Researcher: The target is an anti-sigma factor antagonist from Leptospiraceae.

Target sequence: MDVQVKDDIRIIKFSGAILKVDSDEIEKELSKLTQSSVKKIILDLTKVHNICSTALGIFVATKRKLKPMNGDIKVIVVDEDLIQLFEITMLDKVFEIFPDLSAAMEGFQLDEEDSN

Starting nanobody, numbered sequentially along the chain: QVQLVESGGGLVQAGASLRLSCAASGSISSVEIYNVGWYRQAPGKQRELVAAIIVVAEETNYADSVKGRFTISRDRAKNMVYLQMNSLKPEDTAVYYCNFRYEGGGKYRQSWGQGTQVTVSS

Here is the predicted structure of the unmutated complex.
Amino acid sequence: MDVQVKDDIRIIKFSGAILKVDSDEIEKELSKLTQSSVKKIILDLTKVHNICSTALGIFVATKRKLKPMNGDIKVIVVDEDLIQLFEITMLDKVFEIFPDLSAAMEGFQLDEEDSN
Amino acid sequence: QVQLVESGGGLVQAGASLRLSCAASGSISSVEIYNVGWYRQAPGKQRELVAAIIVVAEETNYADSVKGRFTISRDRAKNMVYLQMNSLKPEDTAVYYCNFRYEGGGKYRQSWGQGTQVTVSS
Repeated sequence: MDVQVKDDIRIIKFSGAILKVDSDEIEKELSKLTQSSVKKIILDLTKVHNICSTALGIFVATKRKLKPMNGDIKVIVVDEDLIQLFEITMLDKVFEIFPDLSAAMEGFQLDEEDSN
Repeated sequence: QVQLVESGGGLVQAGASLRLSCAASGSISSVEIYNVGWYRQAPGKQRELVAAIIVVAEETNYADSVKGRFTISRDRAKNMVYLQMNSLKPEDTAVYYCNFRYEGGGKYRQSWGQGTQVTVSS
């Protein structure tokens, strides 16, 4: 789990498989961000090929925490099996999914324009 | 495996209400349910999502055309899924299908019912 900062956006990069044993650390790190007034999070899943449902639930809970702050989580997914997971769970209706970082960052830019 | 049977369709006048039921049976307790939902298919059109309960998110999702008129609900103890359809319009005429999406034996699966016809006359 690696964290980058670009402007007011936090980019969290994962790799490999996100398992139940990883969930406590993920929850702690995301809670620190939401408690520190971070509003814009990008989950970079470009190197991920497996995610457990516990971790997906933490991402949803984090999105829910950001909503009142006018914030959001955007997700980068390229792996075909992971795209299928988002479709079959219908999490593609909960999260905006992007093919790369540039697209996800543009998504936040467009959200700012629409809110004005 | 999960088997689904829909009921509650019929012919009604515009503005009426109907309640669809979906009875689930089989290996429900041995699979991980990701979502349950209702789809519909009008003649010559593709099957479309009407309403779903997204279990991982604990959220409901509705097609824009039915928001405020339709309500999906689930009784987990009875393995039932319902669709309350109020203020029905002729454009709601379709075969309505229940769908469960789940993981069983490490594999993504889904089950469909046979469908129930809803016809709304003007």

Modeller: The structures and the direction of every binding change are computed, with no measurement to confirm them.

Researcher: What does N35D, in the nanobody's CDR1, do?

Modeller: Predicted binding is greatly reduced. N35 hydrogen-bonds to the backbone of target I88 and rests against target M90, whereas the variant has no reliable pose. A negative charge is probably costly beside these nonpolar residues. The starting sequence remains the working design.

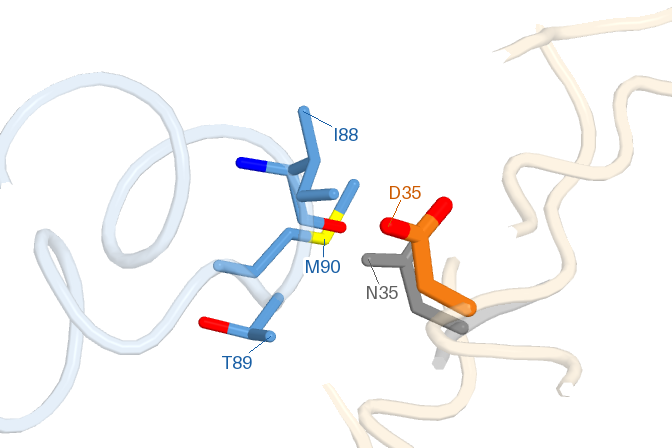
N35D beside target I88, T89 and M90, with the old side chain gray, the new one orange and target residues blue. In every panel, a dashed line is a polar contact in that particular model; some don't hold up in repeat predictions, and the text doesn't count them.

Researcher: And R101M, in CDR3?

Modeller: It is predicted to bind more weakly. Methionine still touches target I88 but cannot make arginine's hydrogen bond to the target's E87 backbone. The salt bridge from binder E59 to target R64 also disappears.

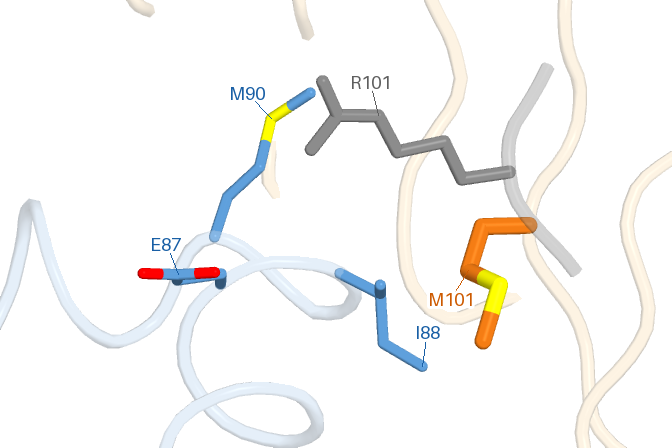
R101M near target E87, I88 and M90.

Researcher: What about Y34F+E58D, in CDR1 and CDR2?

Modeller: Predicted binding is improved, and this becomes the working design. F34 adds target I88 to tyrosine's contact with T89. E58 only grazes target R64, while D58 hydrogen-bonds to it through its own backbone. Either mutation could be responsible.

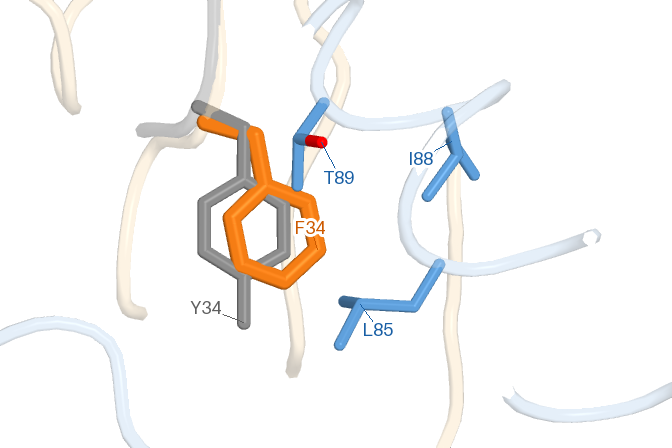
Y34F beside target L85, I88 and T89.

Researcher: E59Q+N61L+R101K, across CDR2 and CDR3?

Modeller: That gives a predicted loss. L61 sits more closely against target K93, but neutral Q59 gives up the salt bridge to target R64, and K101 lacks the bond to the target's E87 backbone. The lost polar contacts may outweigh the added packing.

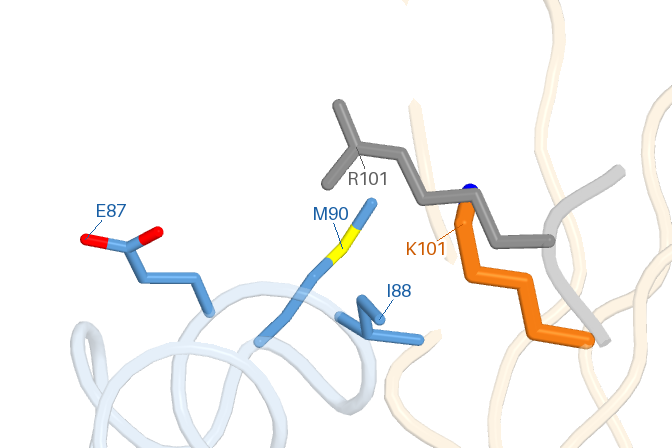
R101K near target E87, I88 and M90.

Researcher: How does A57V+R101Q, in the same loops, fare?

Modeller: It is predicted to bind far more weakly, with no dependable pose. In the working design, A57 fits against target V60 while its backbone bonds to target R64. Valine may crowd that spot, and glutamine may not reach target E87, but their effects cannot be separated.

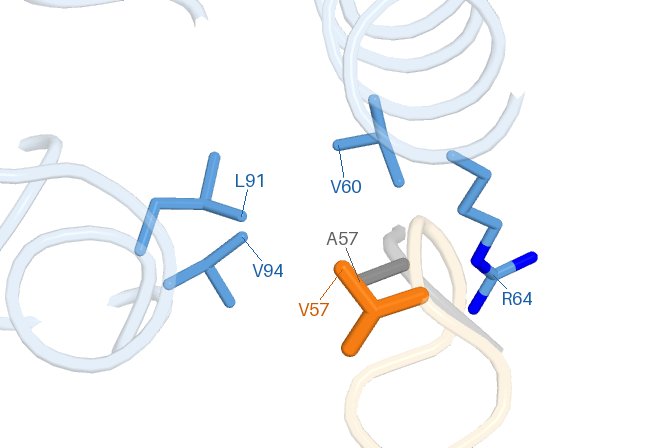
A57V among target V60, R64, L91 and V94.

Researcher: What happens with N35M?

Modeller: Predicted binding is reduced. Methionine keeps the contact with target M90 but loses asparagine's bonds to the target backbone, here at I88 and T89. Binder framework residue L49 also leaves target M90 and K93, suggesting that the longer side chain gets in the way.

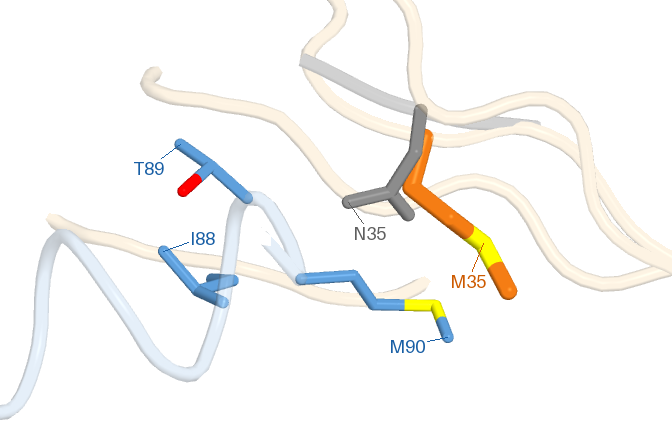
N35M beside target I88, T89 and M90.

Researcher: And F34Y+I54T+Y108M, one in each CDR?

Modeller: The predicted loss is large, and the variant cannot be placed reliably. In the working design, I54 covers target M90 and V94, Y108 meets target L85 and I88, and F34 meets target I88 and T89. Small, polar threonine may suit that greasy surface poorly, though nothing isolates its effect.

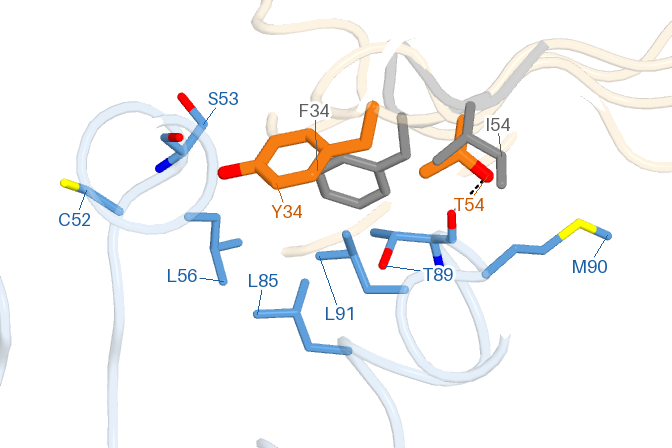
F34Y and I54T with target residues including L56, L85, T89 and M90.

Researcher: I54F+A57V+R101K?

Modeller: Predicted binding is sharply reduced, and the pose shifts. F54 trades target V94 for T89, V57 moves from target V60 and R64 to M90, and K101 loses the bond to target E87. Binder N35 and L49 both leave target M90. Extra bulk in CDR2 may be displacing the nanobody.

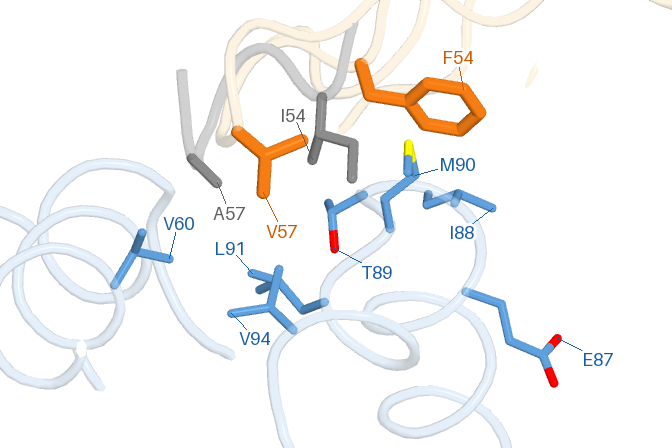
A57V and I54F with target residues including V60, T89, M90 and V94.

Researcher: What does Y108T do alone?

Modeller: Predicted binding is essentially unchanged, and the working design keeps Y108. Threonine retains target I88 but not L85. Elsewhere, binder A57 gains target V94, while binder F34 leaves target I88 and the binder's E59 salt bridge is lost. The ring at 108 appears dispensable.

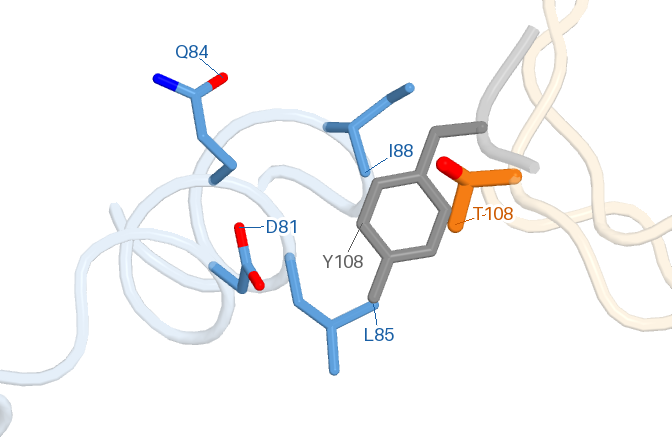
Y108T beside target D81, Q84, L85 and I88.

Researcher: How about S29D+F34Y+V56I, in CDR1 and CDR2?

Modeller: This variant is predicted to bind more tightly and becomes the working design. I56 keeps valine's contacts with target L56 and L91 and reaches S53 and T89 too. D29 makes no lasting contact, Y34 touches the same residues as F34, and binder N35 loses its bond to target T89. Better filling by isoleucine's extra carbon is plausible, but the three mutations come together.

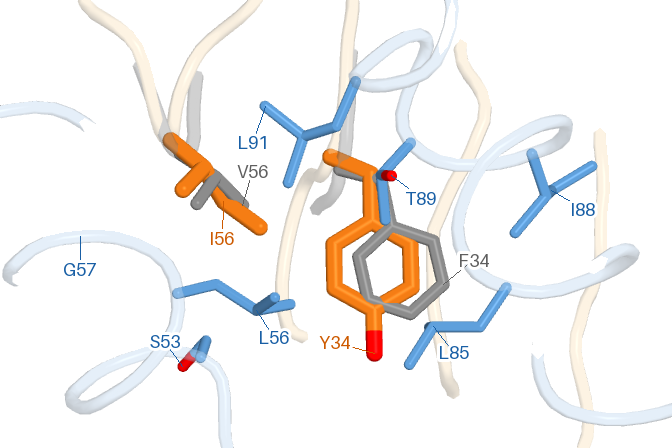
V56I and F34Y with target residues including S53, L56, I88, T89 and L91.

Researcher: And A52L, in CDR2?

Modeller: There is a large predicted loss. Leucine touches target M90 as alanine does, but binder N35 and L49 lose their hold on that methionine, and binder E32 switches from target S53 to K20. The space around target M90 seems too tight for leucine.

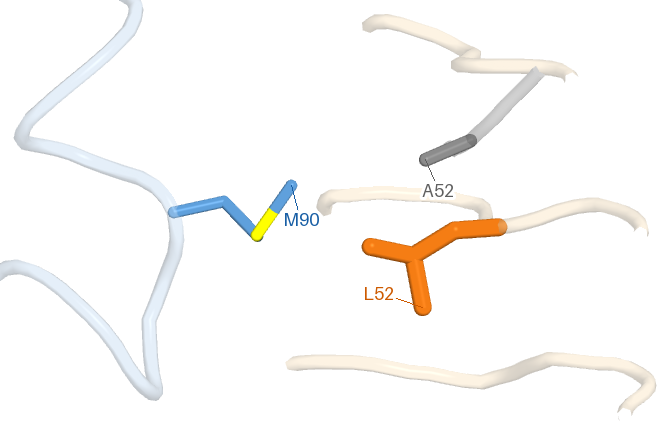
A52L beside target M90.

Researcher: What comes of Y34F+I54L+R101T?

Modeller: It is predicted to bind much more weakly. F34 leaves target I88 for S53 and L56, L54 loses target V94, and T101 bonds to the target backbone at I88 instead of E87. Altered branching at 54 and shorter reach at 101 may both contribute.

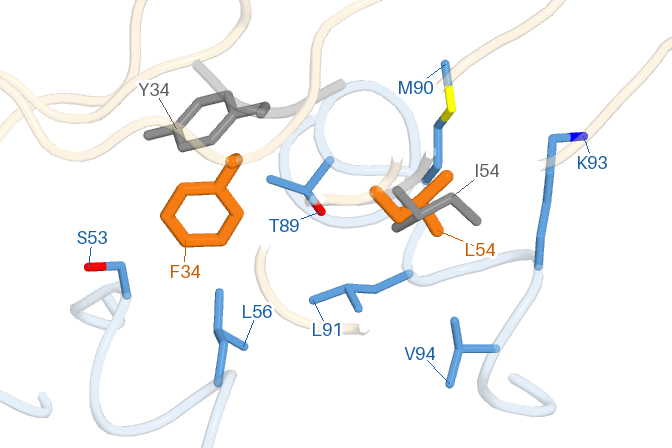
Y34F and I54L with target residues including S53, L56, M90 and V94.

Researcher: N35M+I54Y+A57D?

Modeller: Predicted binding is greatly reduced, and no trustworthy pose emerges. N35M is already unfavorable alone. Tyrosine may crowd target M90 and V94, and aspartate would put a charge where alanine meets nonpolar target V60.

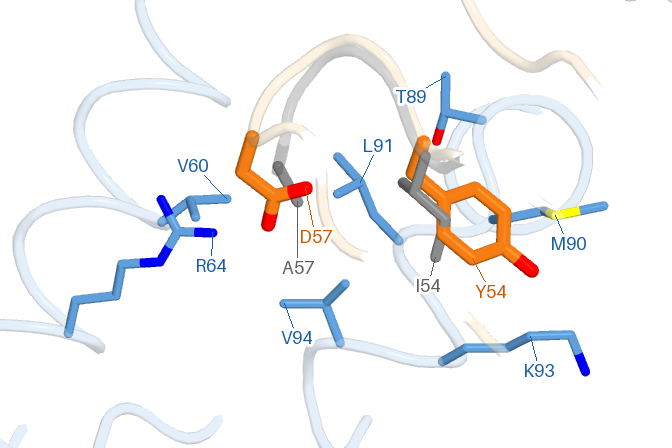
I54Y and A57D laid onto the earlier design's pose, near target V60, R64, M90 and V94.

Researcher: What about R101V?

Modeller: The result is a predicted loss. Like methionine, valine touches target I88 without bonding to the E87 backbone, and binder E32 also loses its bond to target S53. Nonpolar contact apparently cannot replace arginine's long, hydrogen-bonding side chain.

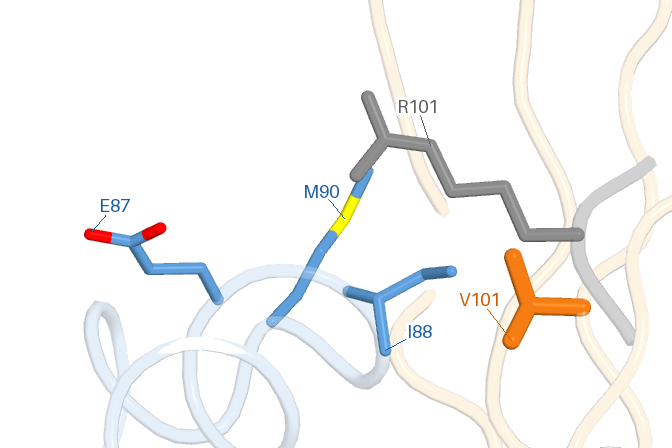
R101V near target E87, I88 and M90.

Researcher: And N35A?

Modeller: It gives a predicted gain and joins the working design. Alanine gives up the bond to the target's I88 backbone but stays against target M90. Binder R101 now also reaches that methionine, and binder Q110 reaches target I88. Given the losses with aspartate and methionine, a small, uncharged residue probably lets the surfaces settle closer.

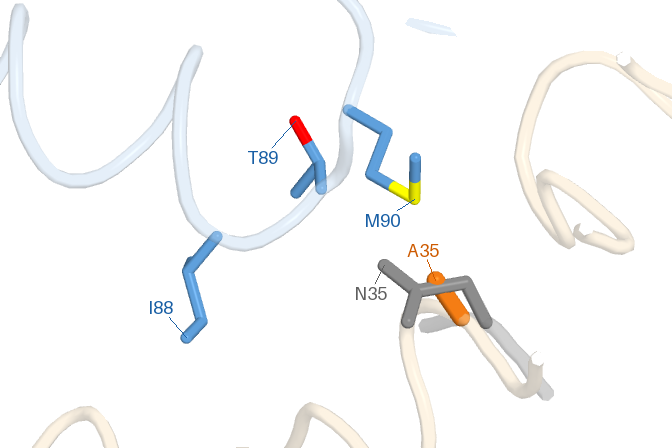
N35A beside target I88, T89 and M90.

Researcher: How does Y34S fare?

Modeller: Predicted binding is about the same, so Y34 stays. Serine keeps target T89 but loses I88. New contacts may compensate, including hydrogen bonds from binder D58 to target R64 and from binder R101 to the target's I88 backbone.

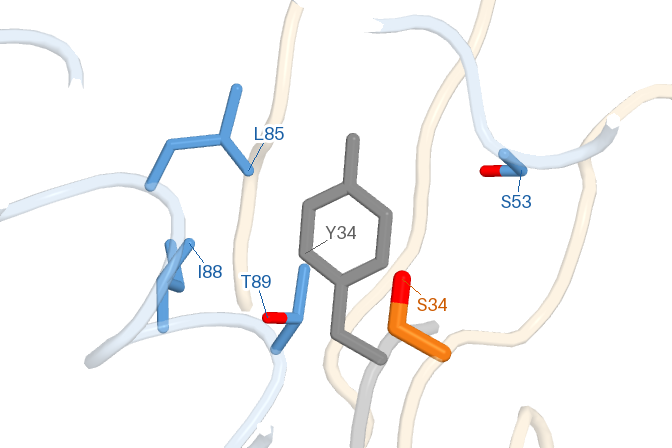
Y34S among target S53, L85, I88 and T89.

Researcher: Y34F+Y108F+R109E, in CDR1 and CDR3?

Modeller: Predicted binding is reduced. Both rings lose their hydroxyls and move from target I88 toward S53, and binder E59 loses its salt bridge to target R64. Position 109 only brushes target I88 either way, so its contacts reveal little about the charge reversal. No single cause stands out.

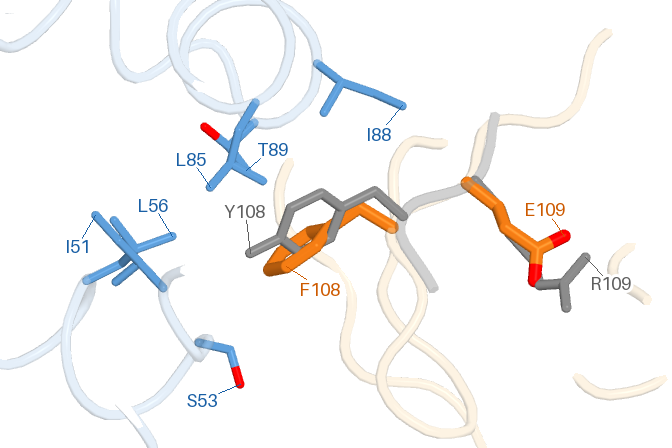
Y108F and R109E, with the old binder laid onto the new pose, near target S53, L56, L85, I88 and T89.

Researcher: What does I54R do?

Modeller: It is predicted to bind more weakly. Arginine keeps target M90 but exchanges V94 for K93, and binder L49 loses its contact with the methionine. A positive charge likely fits poorly between a nonpolar patch and a lysine.

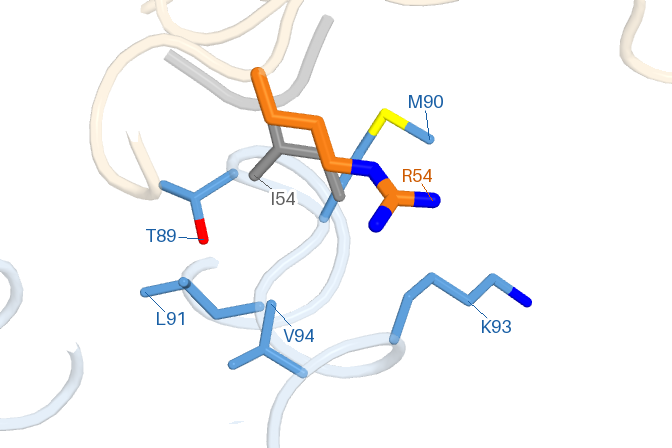
I54R with target residues including M90, K93 and V94.

Researcher: Which design is best overall?

Modeller: The one carrying S29D+N35A+V56I+E58D, with position 34 back to tyrosine. It is predicted to bind far more tightly than the start, with a confidently modelled interface.

Its sequence: QVQLVESGGGLVQAGASLRLSCAASGSIDSVEIYAVGWYRQAPGKQRELVAAIIVIADETNYADSVKGRFTISRDRAKNMVYLQMNSLKPEDTAVYYCNFRYEGGGKYRQSWGQGTQVTVSS

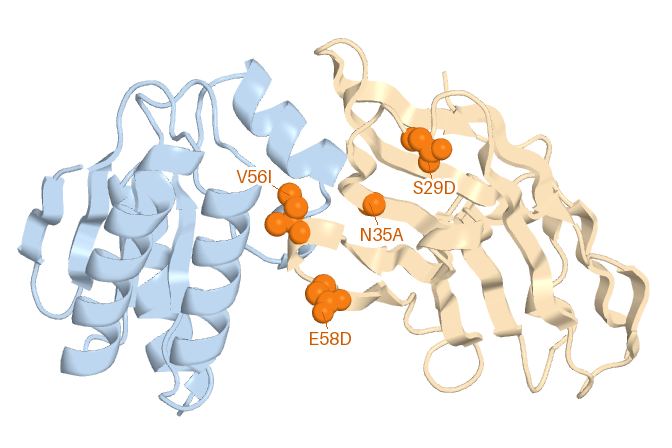
The whole final complex, with the target pale blue, the binder pale orange and side chains that differ from the start as orange spheres.

Researcher: What does this target want from a binder?

Modeller: The predictions favor a snug nonpolar fit around target I88, T89 and M90. On the binder, small A35 and A52 surround that methionine with L49 and I54, while I56 covers target L56 and L91, and A57 meets target V60. They also favor arginine at 101 for the target's E87 backbone. Binder E32 and E59 add polar links to target S53 and R64, though each link can go without a predicted loss, as can the ring at binder 34 or 108.

They disfavor negative charge or extra length at binder 35, bulk at 52, arginine at 54 and replacing R101. Larger residues at 57 and other replacements at 54 also look unfavorable, but that evidence comes only from combined mutations.